The target was the CRISPR-associated endoribonuclease Cas2 from Chloroflexota.

Target sequence: MLWIVSYDIPNDKRRRKVAKVMEGFGRRAQYSVFECDLTLAKMAQLTKSLKRLINNEEDDVRFYPLNKADVQRVRLLGKAQLNRAKGWYMV

Starting minibinder sequence: SKESFLTILYSAYIRFVFAVDDEEAADKFIERMIKLEELVKKKEITKEDKEEMEKIADEFEEFIKEFDLSPKEKEIVERLIRHIREFVKSQ

Modelled complex:
Amino acid sequence: MLWIVSYDIPNDKRRRKVAKVMEGFGRRAQYSVFECDLTLAKMAQLTKSLKRLINNEEDDVRFYPLNKADVQRVRLLGKAQLNRAKGWYMV
Amino acid sequence: SKESFLTILYSAYIRFVFAVDDEEAADKFIERMIKLEELVKKKEITKEDKEEMEKIADEFEEFIKEFDLSPKEKEIVERLIRHIREFVKSQ
């Protein structure tokens, strides 16, 4: 299932660690936004890793599910619009 | 449909795992959820697979009795049990 995972992490060291974890689970769409095609097993690995890294008082991580209908409704502007035309959101 | 049911599984996963503090309860919940996803994703769901999904629903009924869950956590699992049984009947 496709997920948009976004984070807002003020601390530079924690943010770099989270970004490195996210690179193992999805494609970077923006500096702190990843598109992740996840099984529940991969989601469990991701959420466990993030829970160990984040500071609950300072950090914010958001998970947005996209089903097939949601993917078809995604709207892109600029550089990302060209990538959509090449099939990333055509399924 | 399989897609609708998978969306329900992922929603239940996020809601339960982010709410629960009991690490053993989380691990047992996750294990069963991963098995459900694997069964649902099979191209052909056999009679044996349906029996296994019903067994998992029965295990979730015992899970509610085994752990001291909050009202919110119980509701998530109870709704999940109903969705599992409804999905099996529809197959």

All structures and binding outcomes described here were predicted computationally, not measured.

## Candidate 1: Y10D

Y10D, in the binder's first helix, was predicted to be deleterious. Tyr10 had lain against target Met1, Trp3, Leu38, Thr39 and Leu40, hydrogen bonding to the backbone of Leu38 and Leu40. Aspartate reached only Met1 and Trp3, and its charge probably suited this largely nonpolar patch poorly. The starting design remained the current lead.

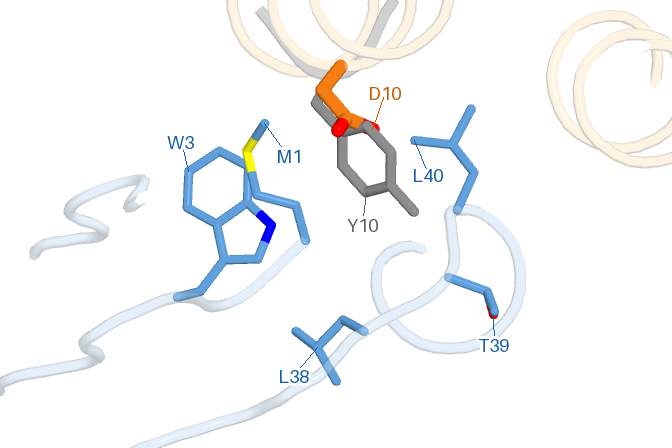
Y10D beside target Met1, Trp3 and Leu38 to Leu40, with the old side chain gray, the new one orange and target residues blue. Only one of the repeated predictions is pictured each time, with dashes for its possible hydrogen bonds; the text follows the consensus of the predictions, so the two can differ.

## Candidate 2: Y10L

Y10L was expected to reduce affinity. Leucine retained packing with target Met1, Trp3 and Leu40 but could not form tyrosine's hydrogen bonds, suggesting that hydrophobicity alone was insufficient in this setting.

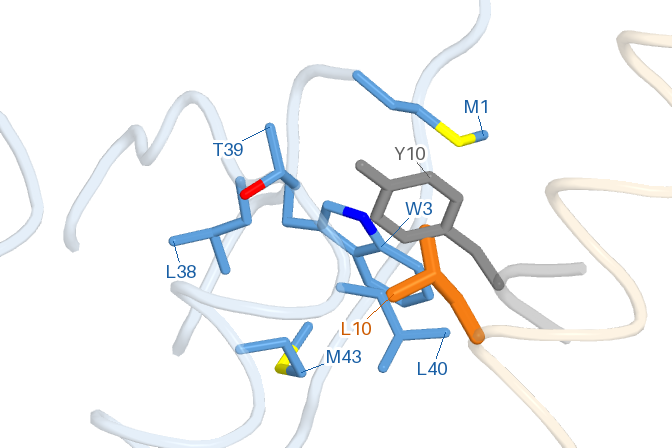
Y10L among target Met1, Trp3, Leu40 and Met43.

## Candidate 3: D27E, I30V, E37F

Together, D27E, I30V and E37F in the second helix were predicted to be deleterious. Glu27 lost aspartate's salt bridge to target Lys48, while Val30, like isoleucine, only grazed target Ala44. Phe37 still touched target Leu40 but gave up glutamate's hydrogen bond to its backbone and the contact with Thr39. Either polar loss could have contributed.

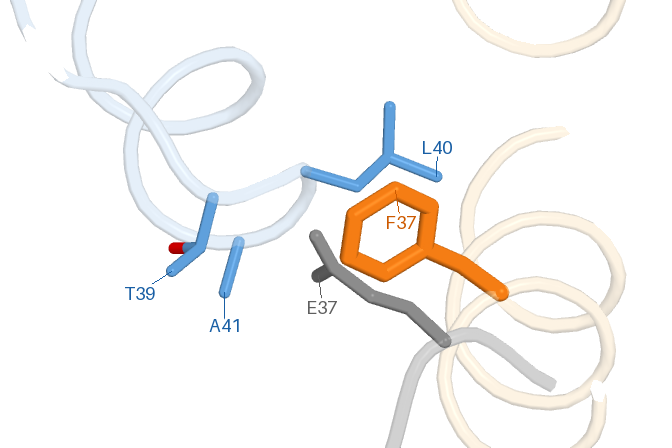
E37F near target Thr39, Leu40 and Ala41.

## Candidate 4: E37M

A reduction in affinity was expected for E37M. Methionine preserved packing on target Leu40, but neither the Thr39 contact nor the hydrogen bond. A carboxylate can accept a bond from an exposed backbone amide, a role that methionine fills poorly.

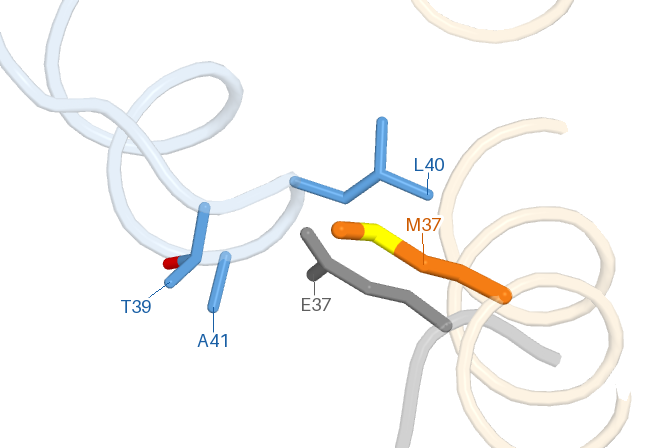
E37M beside target Thr39, Leu40 and Ala41.

## Candidate 5: Y10T

The prediction for Y10T was deleterious. The small threonine touched only target Trp3 and Leu40 and lacked tyrosine's hydrogen bonds. A new backbone hydrogen bond between binder Val20 and target Lys51 apparently did not compensate.

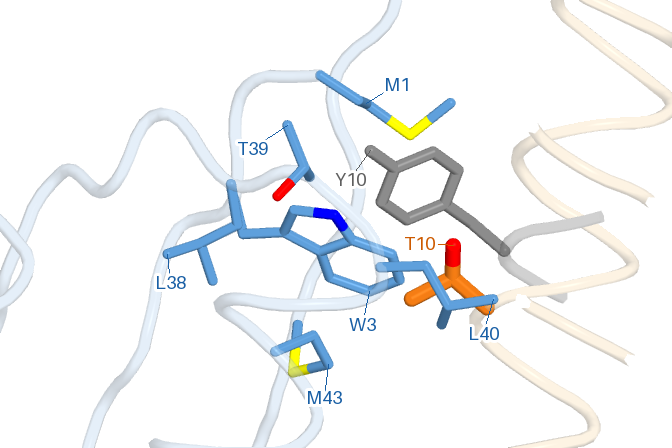
Y10T with target Met1, Trp3, Leu40 and Met43.

## Candidate 6: E3T, I14T, E37N

Combining E3T, I14T and E37N was expected to reduce affinity. In the first helix, Thr3 lost contact with target Lys68, and Thr14 kept target Trp3 but not Met43. Asn37, although polar, did not reproduce glutamate's hydrogen bond to target Leu40. Their individual effects could not be separated.

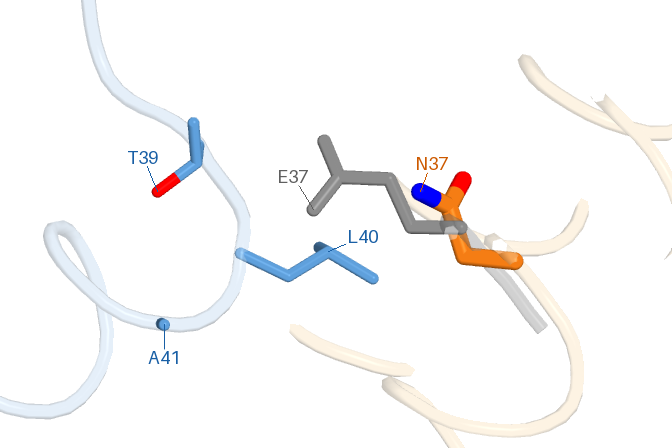
E37N next to target Thr39, Leu40 and Ala41.

## Candidate 7: Y10I

Y10I was predicted to be deleterious. Isoleucine contacted target Trp3 and Leu40 but left Met1, Leu38 and Thr39, probably because it lacked both tyrosine's reach and its hydroxyl.

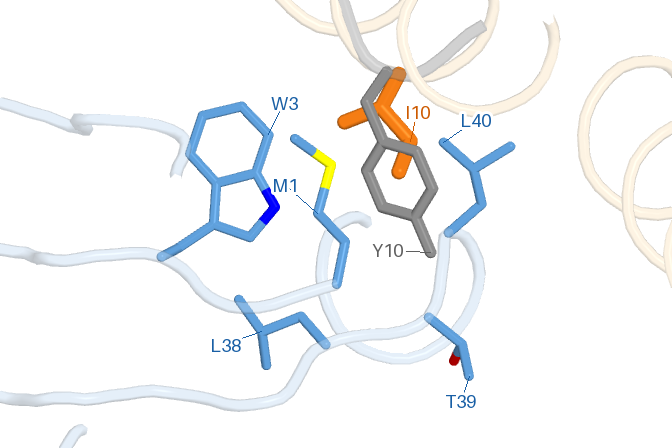
Y10I facing target Met1, Trp3 and Leu38 to Leu40.

## Candidate 8: E3D

E3D was predicted to be neutral. Aspartate rested against target Lys68 as glutamate had, so a shorter acid seemed adequate beside this positive residue. The substitution was not carried forward.

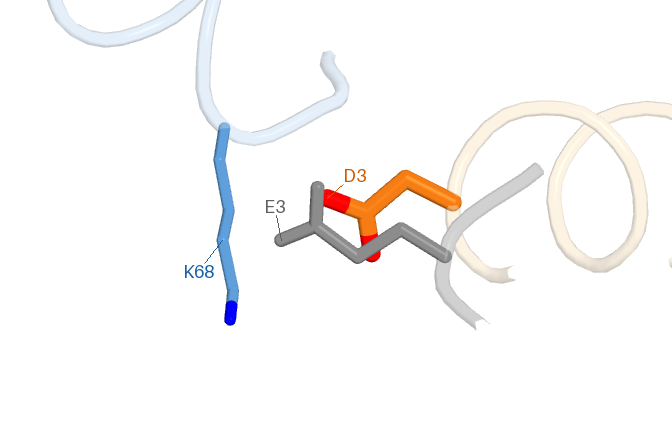
E3D beside target Lys68.

## Candidate 9: I14V

Little change in affinity was expected from I14V. Valine kept target Trp3 but no longer reached Met43, and binder Tyr10 lost its hydrogen bond to target Leu40. These losses were apparently tolerable, and the current lead was retained.

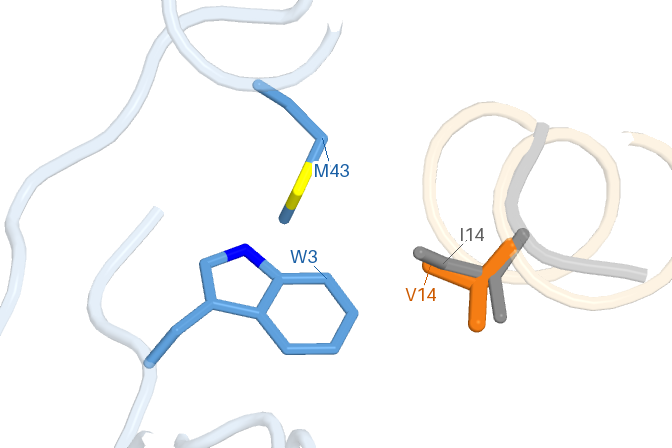
I14V near target Trp3 and Met43.

## Candidate 10: V17L, F18Q, K41E

The combination of V17L, F18Q and K41E was predicted to be deleterious. Leu17 preserved the backbone hydrogen bond to target Lys51. Gln18, late in the first helix, lost phenylalanine's packing on target Thr47 and Phe63, while Glu41 in the second helix lost a marginal contact with target Thr39. Removal of the aromatic ring was a plausible cause, but was not tested alone.

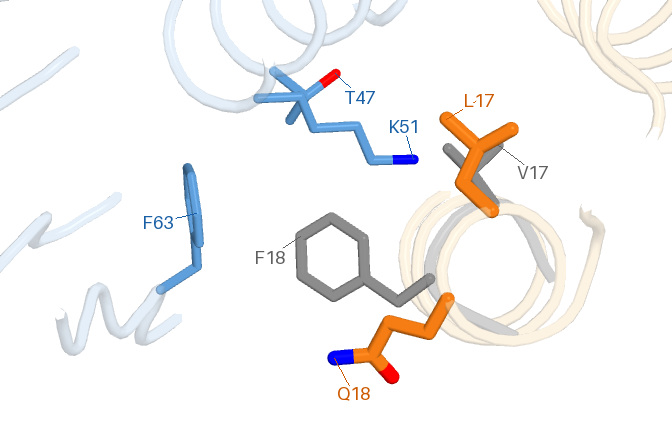
F18Q and V17L with target Thr47, Lys51 and Phe63.

## Candidate 11: E37K

E37K was expected to reduce affinity sharply. Lysine still touched target Leu40 but could not accept the backbone hydrogen bond, and binder Thr7 and Tyr10 also lost packing. The charge reversal may have unsettled this whole end of the interface.

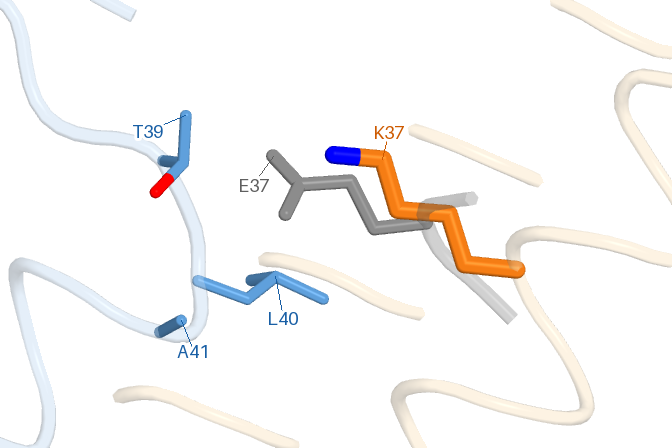
E37K against target Thr39, Leu40 and Ala41.

## Candidate 12: I30V

On its own, I30V was predicted to be neutral and was not adopted. Either side chain only brushed target Ala44, which suggested that the other substitutions accounted for the result of candidate 3.

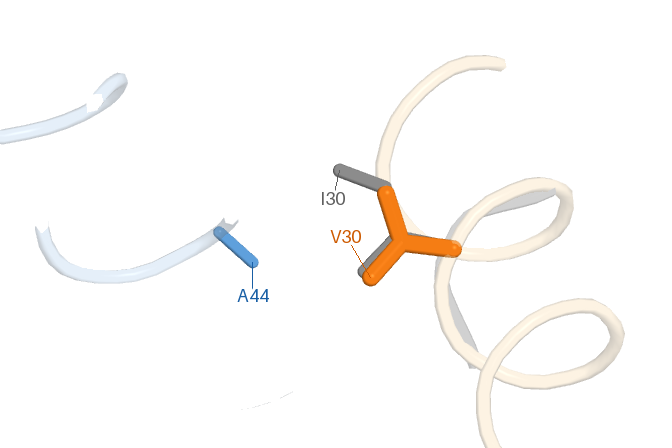
I30V near target Ala44.

## Candidate 13: E3D, E37K, K41R

E3D, E37K and K41R together were predicted to be strongly deleterious. The complex could not be modelled reliably, so no new contacts could be assigned. Given the earlier single substitutions, replacing the binder's Glu37 was the likeliest cause.

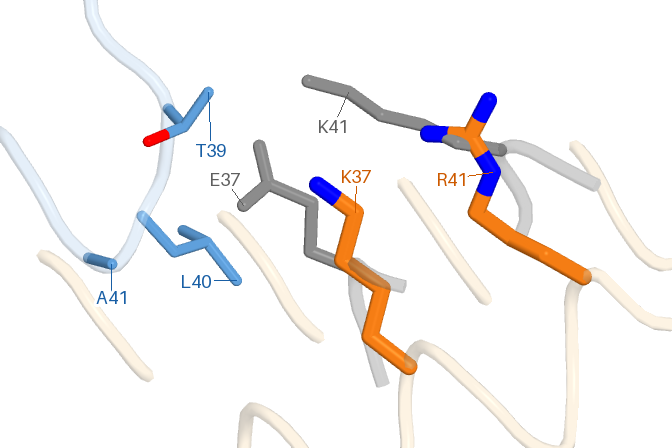
E37K and K41R near target Thr39, Leu40 and Ala41.

## Candidate 14: L9F

L9F, in the first helix, was expected to reduce affinity. Phenylalanine packed against target Leu40, which leucine had only skimmed. However, binder Tyr10 lost its packing and hydrogen bond with target Leu38, and binder Thr7 shifted from target Met1 to Pro65. The larger ring may have displaced its neighbours.

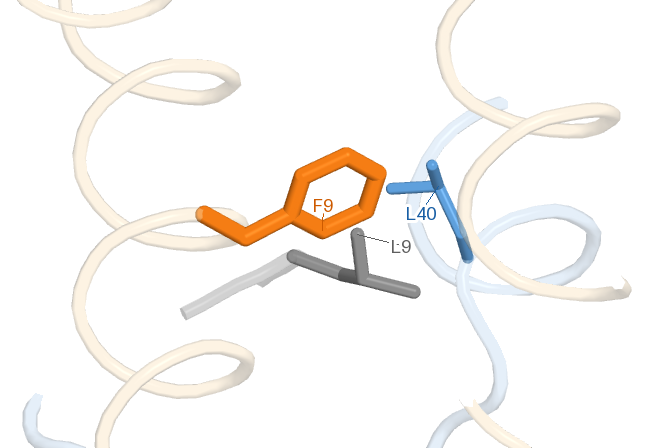
L9F beside target Leu40.

## Candidate 15: T7V

T7V, in the first helix, was expected to enhance affinity. Valine kept threonine's contact with target Met1 and added Pro65. Exchanging a hydroxyl for a methyl group probably suited these nonpolar strand residues without adding bulk. Binder Tyr13 also gained packing on target Thr47, binder Ile30 on target Leu40, and binder Val20 formed a backbone hydrogen bond with target Lys51. This candidate became the current lead.

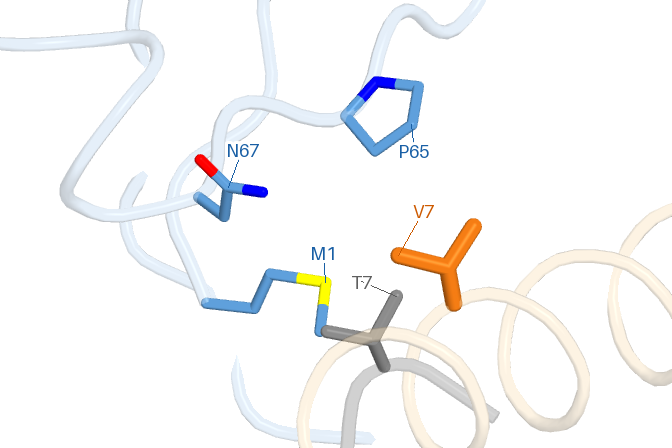
T7V with target Met1, Pro65 and Asn67.

## Candidate 16: Y10E

Added to the current lead, Y10E was predicted to be strongly deleterious. No dependable binding arrangement emerged to show what replaced tyrosine's contacts. As with aspartate, a charge near target Met1, Trp3 and Leu40 was probably unfavorable.

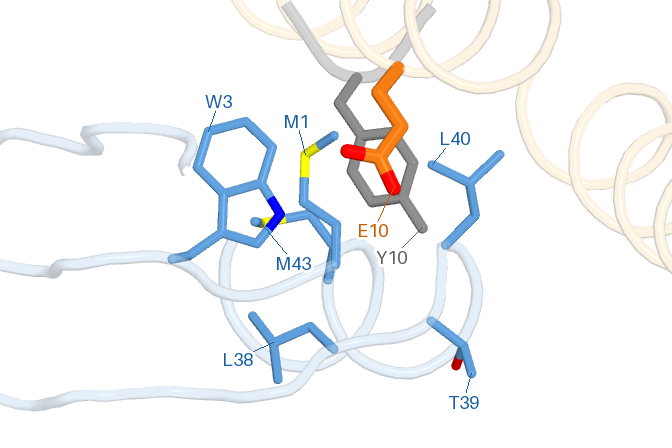
Y10E among target Met1, Trp3, Leu40 and Met43.

## Candidate 17: Y10T, V17I, R79D

Lower affinity was expected for Y10T with V17I and R79D. Thr10 packed against target Trp3, Leu40 and Met43 but lost Met1, Thr39 and tyrosine's hydrogen bonds. Ile17 kept the backbone bond to target Lys51, and position 79, in the fourth helix, made no stable target contact with either residue. The result resembled Y10T alone, and the current lead stood.

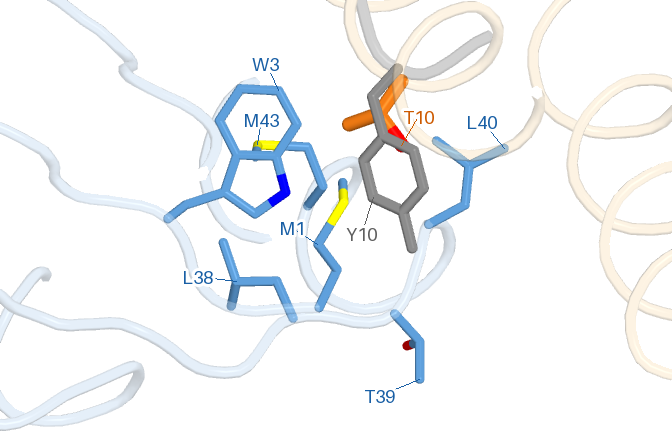
Y10T beside target Met1, Trp3, Leu40 and Met43.

## Candidate 18: Y10T, Y13V, D58K

Y10T with Y13V and D58K was expected to enhance affinity greatly. Thr10 again traded tyrosine's hydrogen bonds for packing confined to target Trp3, Leu40 and Met43. Val13 kept target Leu40 and Ala44 but relinquished Met43 and Thr47, including the Thr47 hydrogen bond. Position 58, in the third helix, stayed out of steady contact.

Elsewhere, binder Leu9 gained packing on target Leu40, and binder Val17 on target Thr47 and Lys48. Binder Ile14 left target Trp3, and binder Ile30 and Ile34 left target Leu40. Shrinking both tyrosines may have let the first helix settle closer, although the contacts did not clearly explain so large a gain and no substitution could be credited individually. This candidate became the current lead.

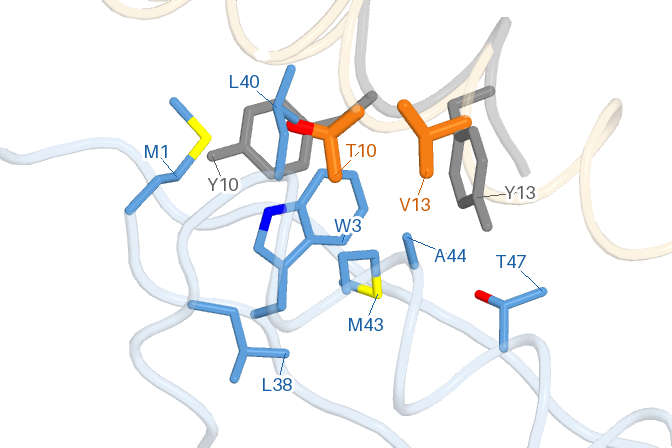
Y10T and Y13V with target Trp3, Leu40, Met43, Ala44 and Thr47.

## Final design and target preferences

The best design overall was candidate 18, carrying T7V, Y10T, Y13V and D58K. Its interface was confidently modelled, and its predicted affinity was far above that of the starting design.

Final sequence: SKESFLVILTSAVIRFVFAVDDEEAADKFIERMIKLEELVKKKEITKEDKEEMEKIAKEFEEFIKEFDLSPKEKEIVERLIRHIREFVKSQ

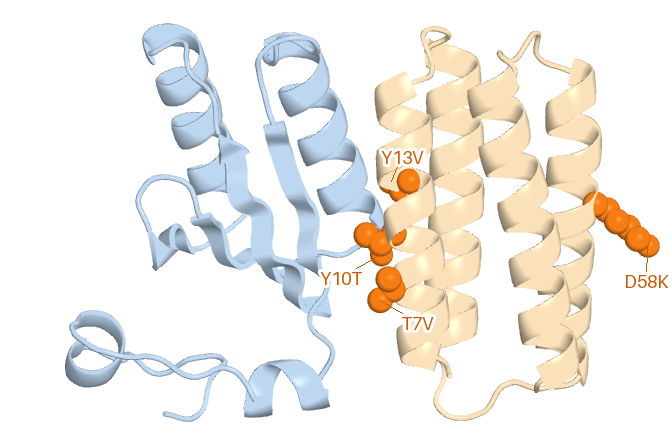
The final complex, with the target pale blue, the binder pale orange and side chains that differ from the start as orange spheres.

The predictions favored a mostly nonpolar first helix. Binder Val7 covered target Met1 and Pro65, while binder Leu9, Thr10, Val13 and Ile14 covered the patch formed by target Trp3, Leu40, Met43, Ala44 and Phe63. Binder Val17 and Phe18 packed around target Thr47 and, with Val20, made backbone hydrogen bonds to target Lys51. On the second helix, acids were favored: Glu37 for the target's Leu40 backbone and, less directly tested, Glu23 and Asp27 for salt bridges to target Lys48.

The predictions disfavored acids at binder position 10, phenylalanine at position 9 and every tested replacement of Glu37, especially lysine. Modest shortening was tolerated at positions 3, 14 and 30. Tyrosine was preferred at position 10 while Tyr13 remained, and threonine was favored only alongside Y13V and D58K, suggesting that positions 10 and 13 are best designed together.